The target was a restriction endonuclease type IV Mrr domain-containing protein from Halobacteria, possibly a single domain of it.

Target sequence: MATAARGRWPRHDSVFRLRPKPPHMRHPADRIAALPDAEFAAFVERLGDVWPEYGATASPVTPDGTVELSLARERPGEEPDRALVRVSRSETTVEAVDDFAVLAAERGLEFAVLATVDEVSSDAAARARAAPVELYDGVGLVALARDADVELPDADVDADSEPES

Starting nanobody (VHH), numbered sequentially along the chain: QVQLQESGGGLVQAGGSLRLSCAASGSLSSFKGVGWYRQAPGKQREFVAISLPYLTSYAGSVKGRFTISRDNAKNTVYLQMNSLEPEDTAVYYCNVMLPFGQYWGQGTQVTVSA

Predicted structure:
């Protein structure tokens, strides 16, 4: 039996479909940002596949548009390795990097990842390089998802649907 | 490899003070952070204090009593512990954080008698 999802990626071969974009082409990170809260949380939960040795649990979306992904990897006879991935739909500030670095230390995390669907200022990026935090902007977030074969939101239909009339 | 050598632990009466030291084999300025953790018998290791390039933070249970500091010229991290309480009894670990992982000292015992 053929898988239902496969019947149509016949055009994946088309280069011009990927290159000659309208001047206002929406980046896949913009489609992630536009997800309803439940779908955004589900996307972040699937992002746990980036770290396959860790069990992953996603929080609900916070009022500021953030989902936390708690990661744990069992170690025989020892306390588990723990990590945290925080994915935000808002701008990442220097203060957010500092607060997250402190949180990572407080929890003894093996690693800490702060990601946003947005761009990251040079100041926030520089601060993250000096702290025990990895920081990803929207481009990096999409790359993480693709590396783990996590499906990106299908916004092609949503992006073209302008209802108003 | 980074080597950490802790000293300054011991037995002290409640209300007393101790200063822990942690000498690092590498330059402290090359680490992303340095910190102190502790583990009491039968409990999980818990955070005590961290020093990052731009900020310092403490566990709530030690704020105002403990002070982390470092001397980059001596590659040494310190923990000044004042107003010690019996519940501060634990093995204290120095920790340094790198881009890829962290290193721990062997630990030094602090025992606070009532």
């Amino acid at each position: 039996m053929a898988t239902a999802a496969r019947g149509r990626w016949p055009r994946h071969d088309s280069v011009f479909r990927l290159r000659p974009k309208p001047p206002h082409m929406r980046h896949p990170a913009d489609r992630i940002a536009a997800l309803p809260d439940a779908e955004f949380a589900a996307f972040v939960e699937r992002l746990g596949d980036v770290w396959p040795e860790y069990g992953a649990t996603a929080s609900p979306v916070t009022p500021d548009g953030t989902v936390e992904l708690s990661l744990a990897r069992e170690r025989p006879g020892e306390e588990p390795d723990r990590a945290l991935v925080r994915v935000s739909r808002s701008e990442t500030t220097v203060e957010a990097v500092d607060d997250f670095a402190v949180l990572a230390a407080e929890r003894g995390l093996e690693f800490a990842v702060l990601a946003t669907v947005d761009e990251v200022s040079s100041d926030a990026a520089a601060r993250a390089r000096a702290a025990p935090v990895e920081l990803y902007d929207g481009v990096g977030l999409v790359a993480l998802a693709r590396d783990a074969d996590v499906e990106l939101p299908d916004a092609d239909v949503d992006a073209d649907s302008e209802p108003e009339s | 490899q980074v080597q950490l050598q802790e000293s300054g632990g011991g037995l002290v009466q409640a209300g007393g003070s101790l200063r822990l030291s942690c000498a690092a084999s590498g330059s402290l300025s090359s680490f992303k952070g340095v910190g102190w953790y502790r583990q009491a018998p039968g409990k999980q290791r818990e955070f005590v204090a961290i020093s990052l390039p731009y900020l310092t933070s403490y566990a709530g249970s030690v704020k105002g009593r403990f002070t982390i500091s470092r001397d980059n010229a001596k590659n040494t991290v310190y923990l000044q512990m004042n107003s010690l309480e019996p519940e501060d009894t634990a093995v204290y670990y120095c920790n340094v954080m790198l881009p890829f992982g962290q290193y721990w000292g062997q630990g030094t015992q602090v025992t606070v008698s009532a």

All structures and outcomes here came from a structure prediction model, and binding was never measured.

## Mutant 1: Lys32 and Leu52

Lys32 to Tyr in CDR1 was combined with Leu52 to Arg in CDR2. The lysine had hydrogen-bonded to the backbone of target Arg129 and Ala131 and lain against Ala131 and Pro132, a proline the leucine also touched. The calculation strongly disfavored the pair, and the parent sequence was kept. No reliable pose emerged. Lost hydrogen bonds or a charge forced against the proline could have been responsible.

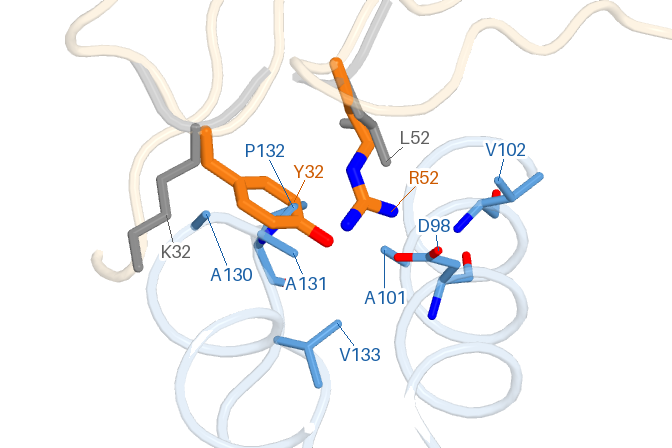
Lys32 to Tyr and Leu52 to Arg, overlaid on the parent pose near target Ala131 and Pro132, with old side chains gray, new ones orange and target residues blue. These views use one predicted model apiece and draw its polar contacts as dashes; the description keeps to bonds found in a majority of the models.

## Mutant 2: Lys32

Lys32 to Gln changed only the residue bonded to the target backbone at Arg129 and Ala131. The mutant ranked about level with the parent sequence and was not adopted. Glutamine made both hydrogen bonds and rested against target Ala130, Ala131 and Pro132, suggesting that a long hydrogen-bond donor mattered more here than a charge.

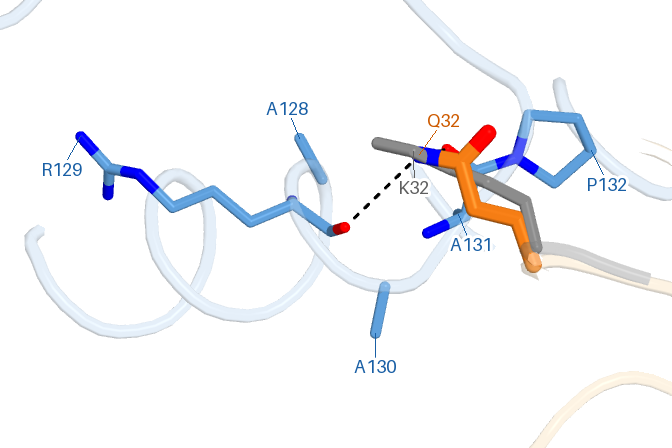
Lys32 to Gln near target Arg129 to Pro132, with the old binder overlaid on the new pose.

## Mutant 3: Leu98

Leu98 to Asn replaced a CDR3 residue with no consistent target contact. The modelled interface improved, and this became the parent sequence. Asparagine only grazed target Pro132, but the pose shifted and binder Lys32 gained packing against target Arg129. The benefit was probably indirect, perhaps through the shape of the loop.

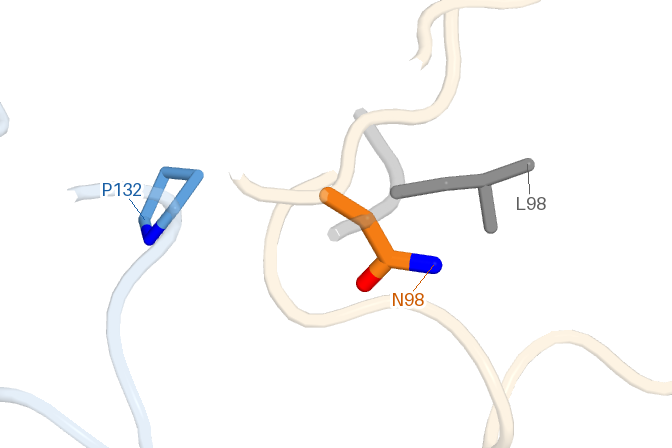
Leu98 to Asn beside target Pro132.

## Mutant 4: Leu55 and Phe100

Leu55 to Arg in CDR2 came with Phe100 to Arg in CDR3. The leucine had rested on target Asp98 and Val102, and the phenylalanine on target Glu134. The calculation favored this mutant, so both mutations were carried forward.

Arg55 lay against target Asp98 and formed a salt bridge with Asp99, while Arg100 packed against target Trp9 and Glu134 and formed a salt bridge with the latter. Binder Leu52 also reached target Ala101. Replacing hydrophobic groups beside carboxylates with positive ones probably helped, though the share of each mutation was unresolved.

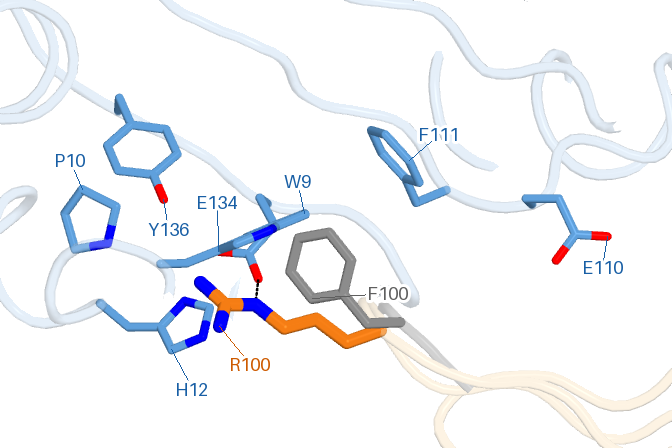
Phe100 to Arg near target Trp9 and Glu134.

## Mutant 5: Ile50

Ile50 to Glu altered a CDR2 residue that sat against Ala105 on a target helix. It ranked far worse and was dropped. The model could not place the binder with confidence. A carboxylate was probably a poor partner for the alanine's methyl group, especially with the target's acidic Glu106 nearby.

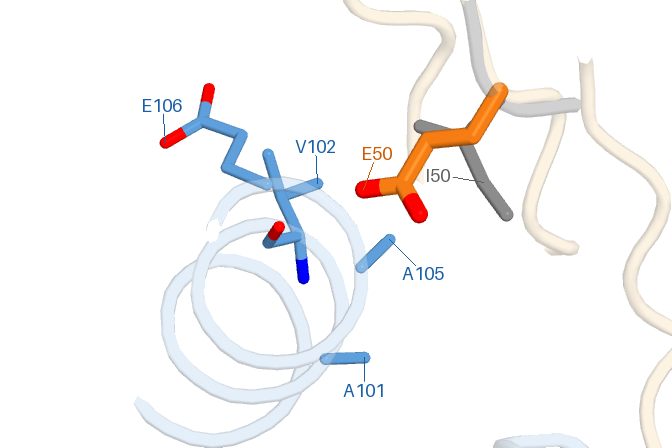
Ile50 to Glu, overlaid on the parent pose near target Val102, Ala105 and Glu106.

## Mutant 6: Ile50 and Arg100

Ile50 to Phe and Arg100 to Ser changed the residues touching target Ala105 and target Trp9 and Glu134, respectively. The modelled interface deteriorated sharply, leaving the parent sequence in place. Phe50 contacted target Val102 and Ala105, but Ser100 made no lasting contact. The pose moved, and binder Lys32 lost its hydrogen bond to target Arg129 and its packing on Ala131 and Pro132. The bulkier ring, the missing salt bridge or both may have been at fault.

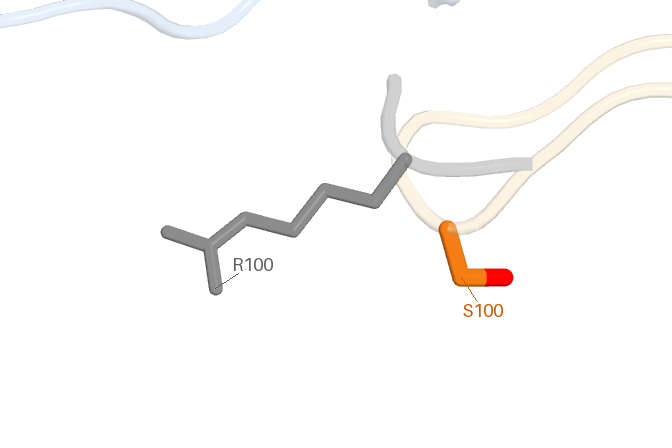
Arg100 to Ser, with the old binder overlaid on the new pose and no target residue near enough to draw.

## Mutant 7: Arg55

Arg55 to Tyr replaced the side chain that touched target Asp98 and paired with Asp99. This was strongly disfavored by the calculation, and arginine stayed. Tyrosine touched only target Val102. Binder Ile50, Met97 and Gln102 picked up contacts, while Phe47 lost target Ala105 and Ser57 lost target Val102. The new packing apparently could not replace a positive charge beside the two aspartates.

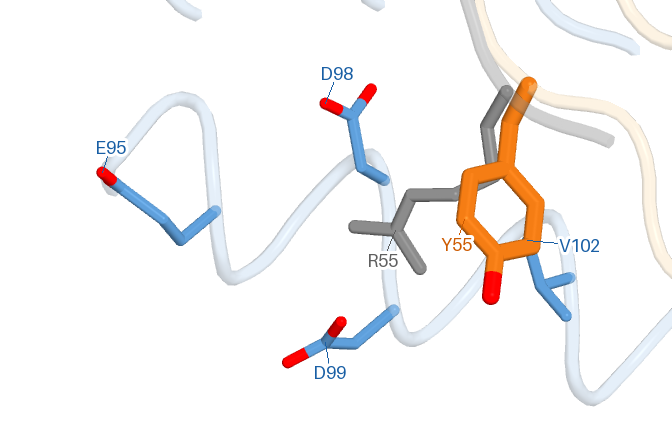
Arg55 to Tyr near target Asp98, Asp99 and Val102.

## Mutant 8: Lys32 and Pro99

Lys32 to Met was paired with Pro99 to Arg in CDR3. The lysine had bonded to the backbone of target Arg129 and packed along Ala130 to Pro132, and the proline had covered target Pro132, Val133 and Glu134. The mutant ranked much worse and was set aside.

Methionine kept the packing but could not donate the hydrogen bond. Arg99 formed a salt bridge with target Glu134, while binder Arg100 lost both that residue and Trp9. The new arginine seemed to displace its neighbor at the cost of the proline's packing, although either mutation could have caused the decline.

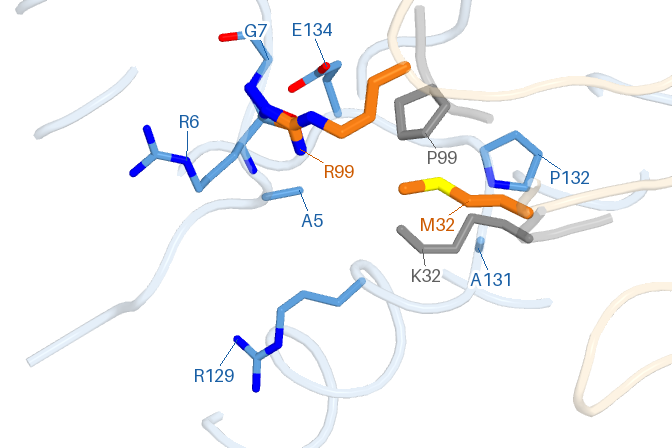
Pro99 to Arg and Lys32 to Met near target Arg129, Pro132 and Glu134.

## Mutant 9: Tyr54

Tyr54 to Gly removed a CDR2 ring that lay against target Arg127. The modelled interface deteriorated, so tyrosine was retained. Glycine hardly reached the arginine, and binder Arg100 lost its packing on target Glu134. The ring had probably supplied a useful flat surface for the arginine side chain.

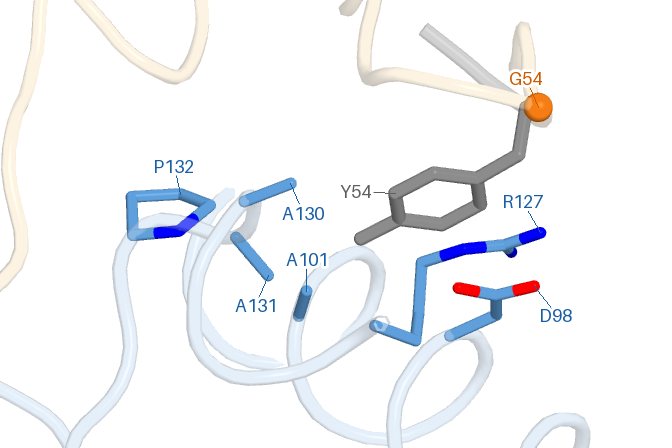
Tyr54 to Gly near target Arg127.

## Mutant 10: Gly101

Gly101 to Ser added a small side chain at a CDR3 position without a steady target contact. It ranked better and became the parent sequence. Serine merely brushed target Ala4, but neighboring binder Gln102 gained a hydrogen bond to the backbone of target Glu110. Being less flexible than glycine, serine may have steadied the loop for that bond.

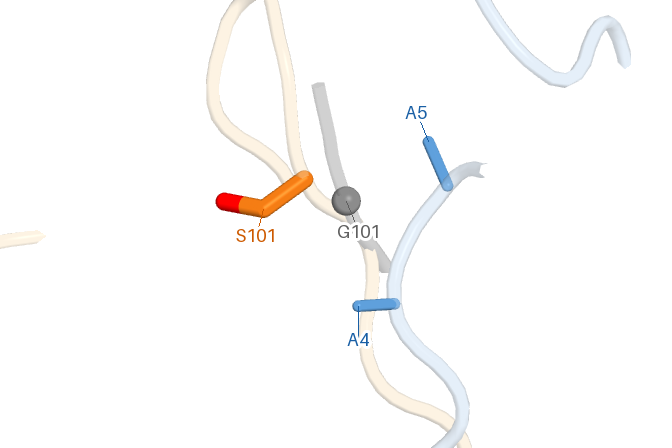
Gly101 to Ser near target Ala4 and Ala5.

## Mutant 11: Gly33

Gly33 to Met lengthened a CDR1 residue that had only skimmed target Pro132. The calculation disfavored it heavily, and it was discarded. Methionine contacted target Ala105 and Pro132, and the pose shifted. Binder Ile50 gained target Val102, but Phe47, Ser57 and Pro99 lost their packing on target Ala105, Val102 and Glu134, respectively. There was probably too little room for the side chain.

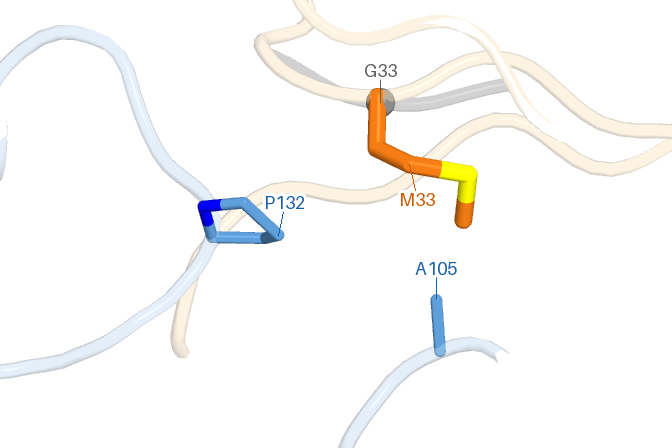
Gly33 to Met near target Ala105 and Pro132.

## Mutant 12: Met97

Met97 to Gly stripped away a CDR3 side chain resting on target Pro132. The result ranked worse, and the parent sequence stood. Glycine made only marginal contact, so the likely cost was the loss of hydrophobic cover over the proline ring.

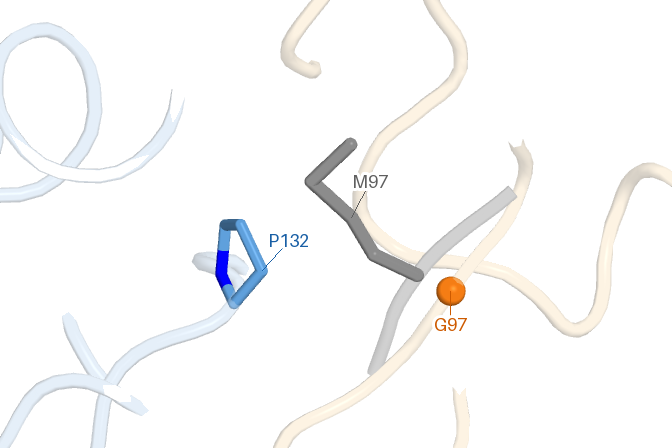
Met97 to Gly beside target Pro132.

## Mutant 13: Gly33 and Arg100

Gly33 to Val accompanied Arg100 to Lys. The glycine had lain just within reach of target Pro132, and the arginine had engaged target Trp9 and Glu134. The modelled interface deteriorated greatly, and neither mutation was kept. No dependable pose was found. Crowding by valine would fit the methionine result at position 33, but lysine's lack of a flat guanidinium group could also have mattered.

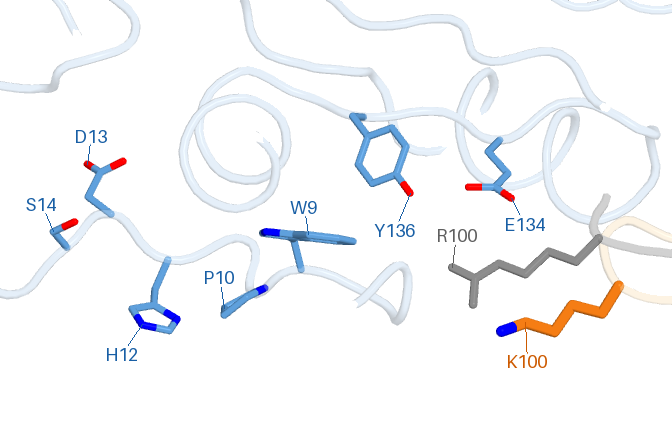
Arg100 to Lys near target Trp9 and Glu134.

## Mutant 14: Tyr54 and Tyr103

Tyr54 to Leu and Tyr103 to Met replaced the CDR2 ring on target Arg127 and the CDR3 ring on target Ala2. The pair was disfavored by the calculation and not carried forward. Leu54 scarcely met the arginine, and Met103 had no persistent contact. This fitted an aromatic preference at position 54, without separating the two effects.

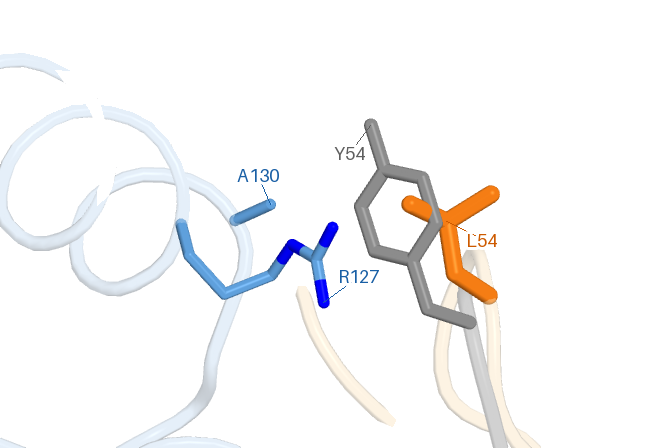
Tyr54 to Leu near target Arg127 and Ala130.

## Mutant 15: Asn98

Asn98 to Ser shortened a residue in light contact with target Pro132. The mutant ranked worse, so asparagine remained. Serine touched the proline just as lightly, but binder Lys32 lost its hydrogen bond to target Arg129. Since asparagine outranked both leucine and serine, its particular size and polarity may have helped position the loops; its direct contacts did not explain the preference.

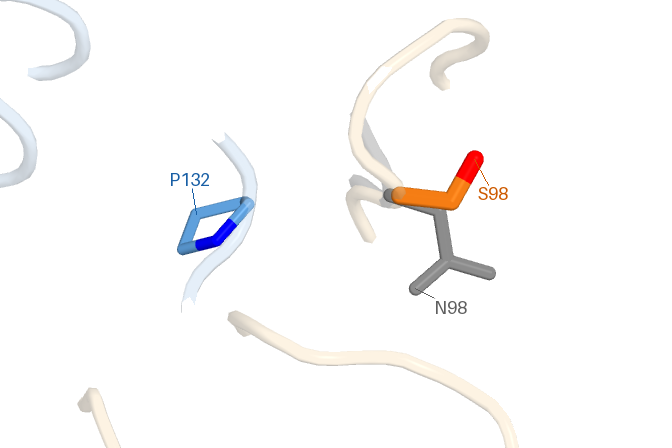
Asn98 to Ser beside target Pro132.

## The resulting design

Mutant 10 was the best overall, carrying Leu55 to Arg, Leu98 to Asn, Phe100 to Arg and Gly101 to Ser. It ranked far better than the starting nanobody, with a confidently predicted interface.

Final sequence: QVQLQESGGGLVQAGGSLRLSCAASGSLSSFKGVGWYRQAPGKQREFVAISLPYRTSYAGSVKGRFTISRDNAKNTVYLQMNSLEPEDTAVYYCNVMNPRSQYWGQGTQVTVSA

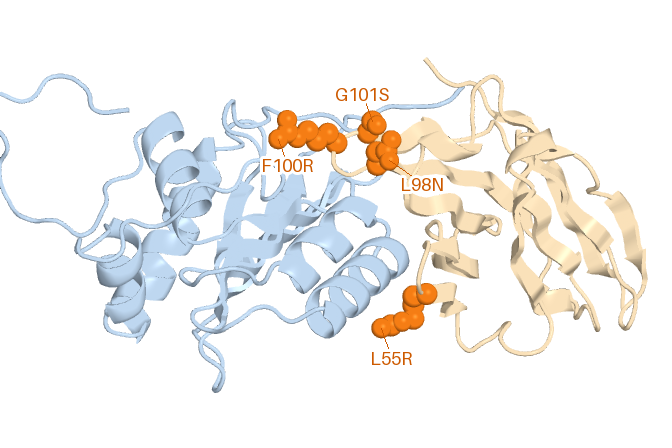
The final complex, with the target pale blue, the binder pale orange and side chains differing from the start as orange spheres.

## What the predictions favored

The predictions favored nonpolar cover of target Pro132 by binder Leu52, Met97 and Pro99, beside a long hydrogen-bond donor, Lys or Gln, at binder position 32. On either side, they favored binder Arg55 against target Asp98 and Asp99, and binder Arg100 against target Trp9 and Glu134. Binder Tyr54 suited target Arg127, and hydrophobic Ile50 suited target Ala105. In CDR3, Asn98 and Ser101 appeared to help indirectly.

Framework residues Tyr37, Gln44 and Phe47 contacted the target in both the starting and final models but were never varied. The calculations argued against bulk at binder position 33, an acid at 50, tyrosine at 55, and trimming 54 or 97 to glycine. Added contacts did not help when established ones were lost elsewhere.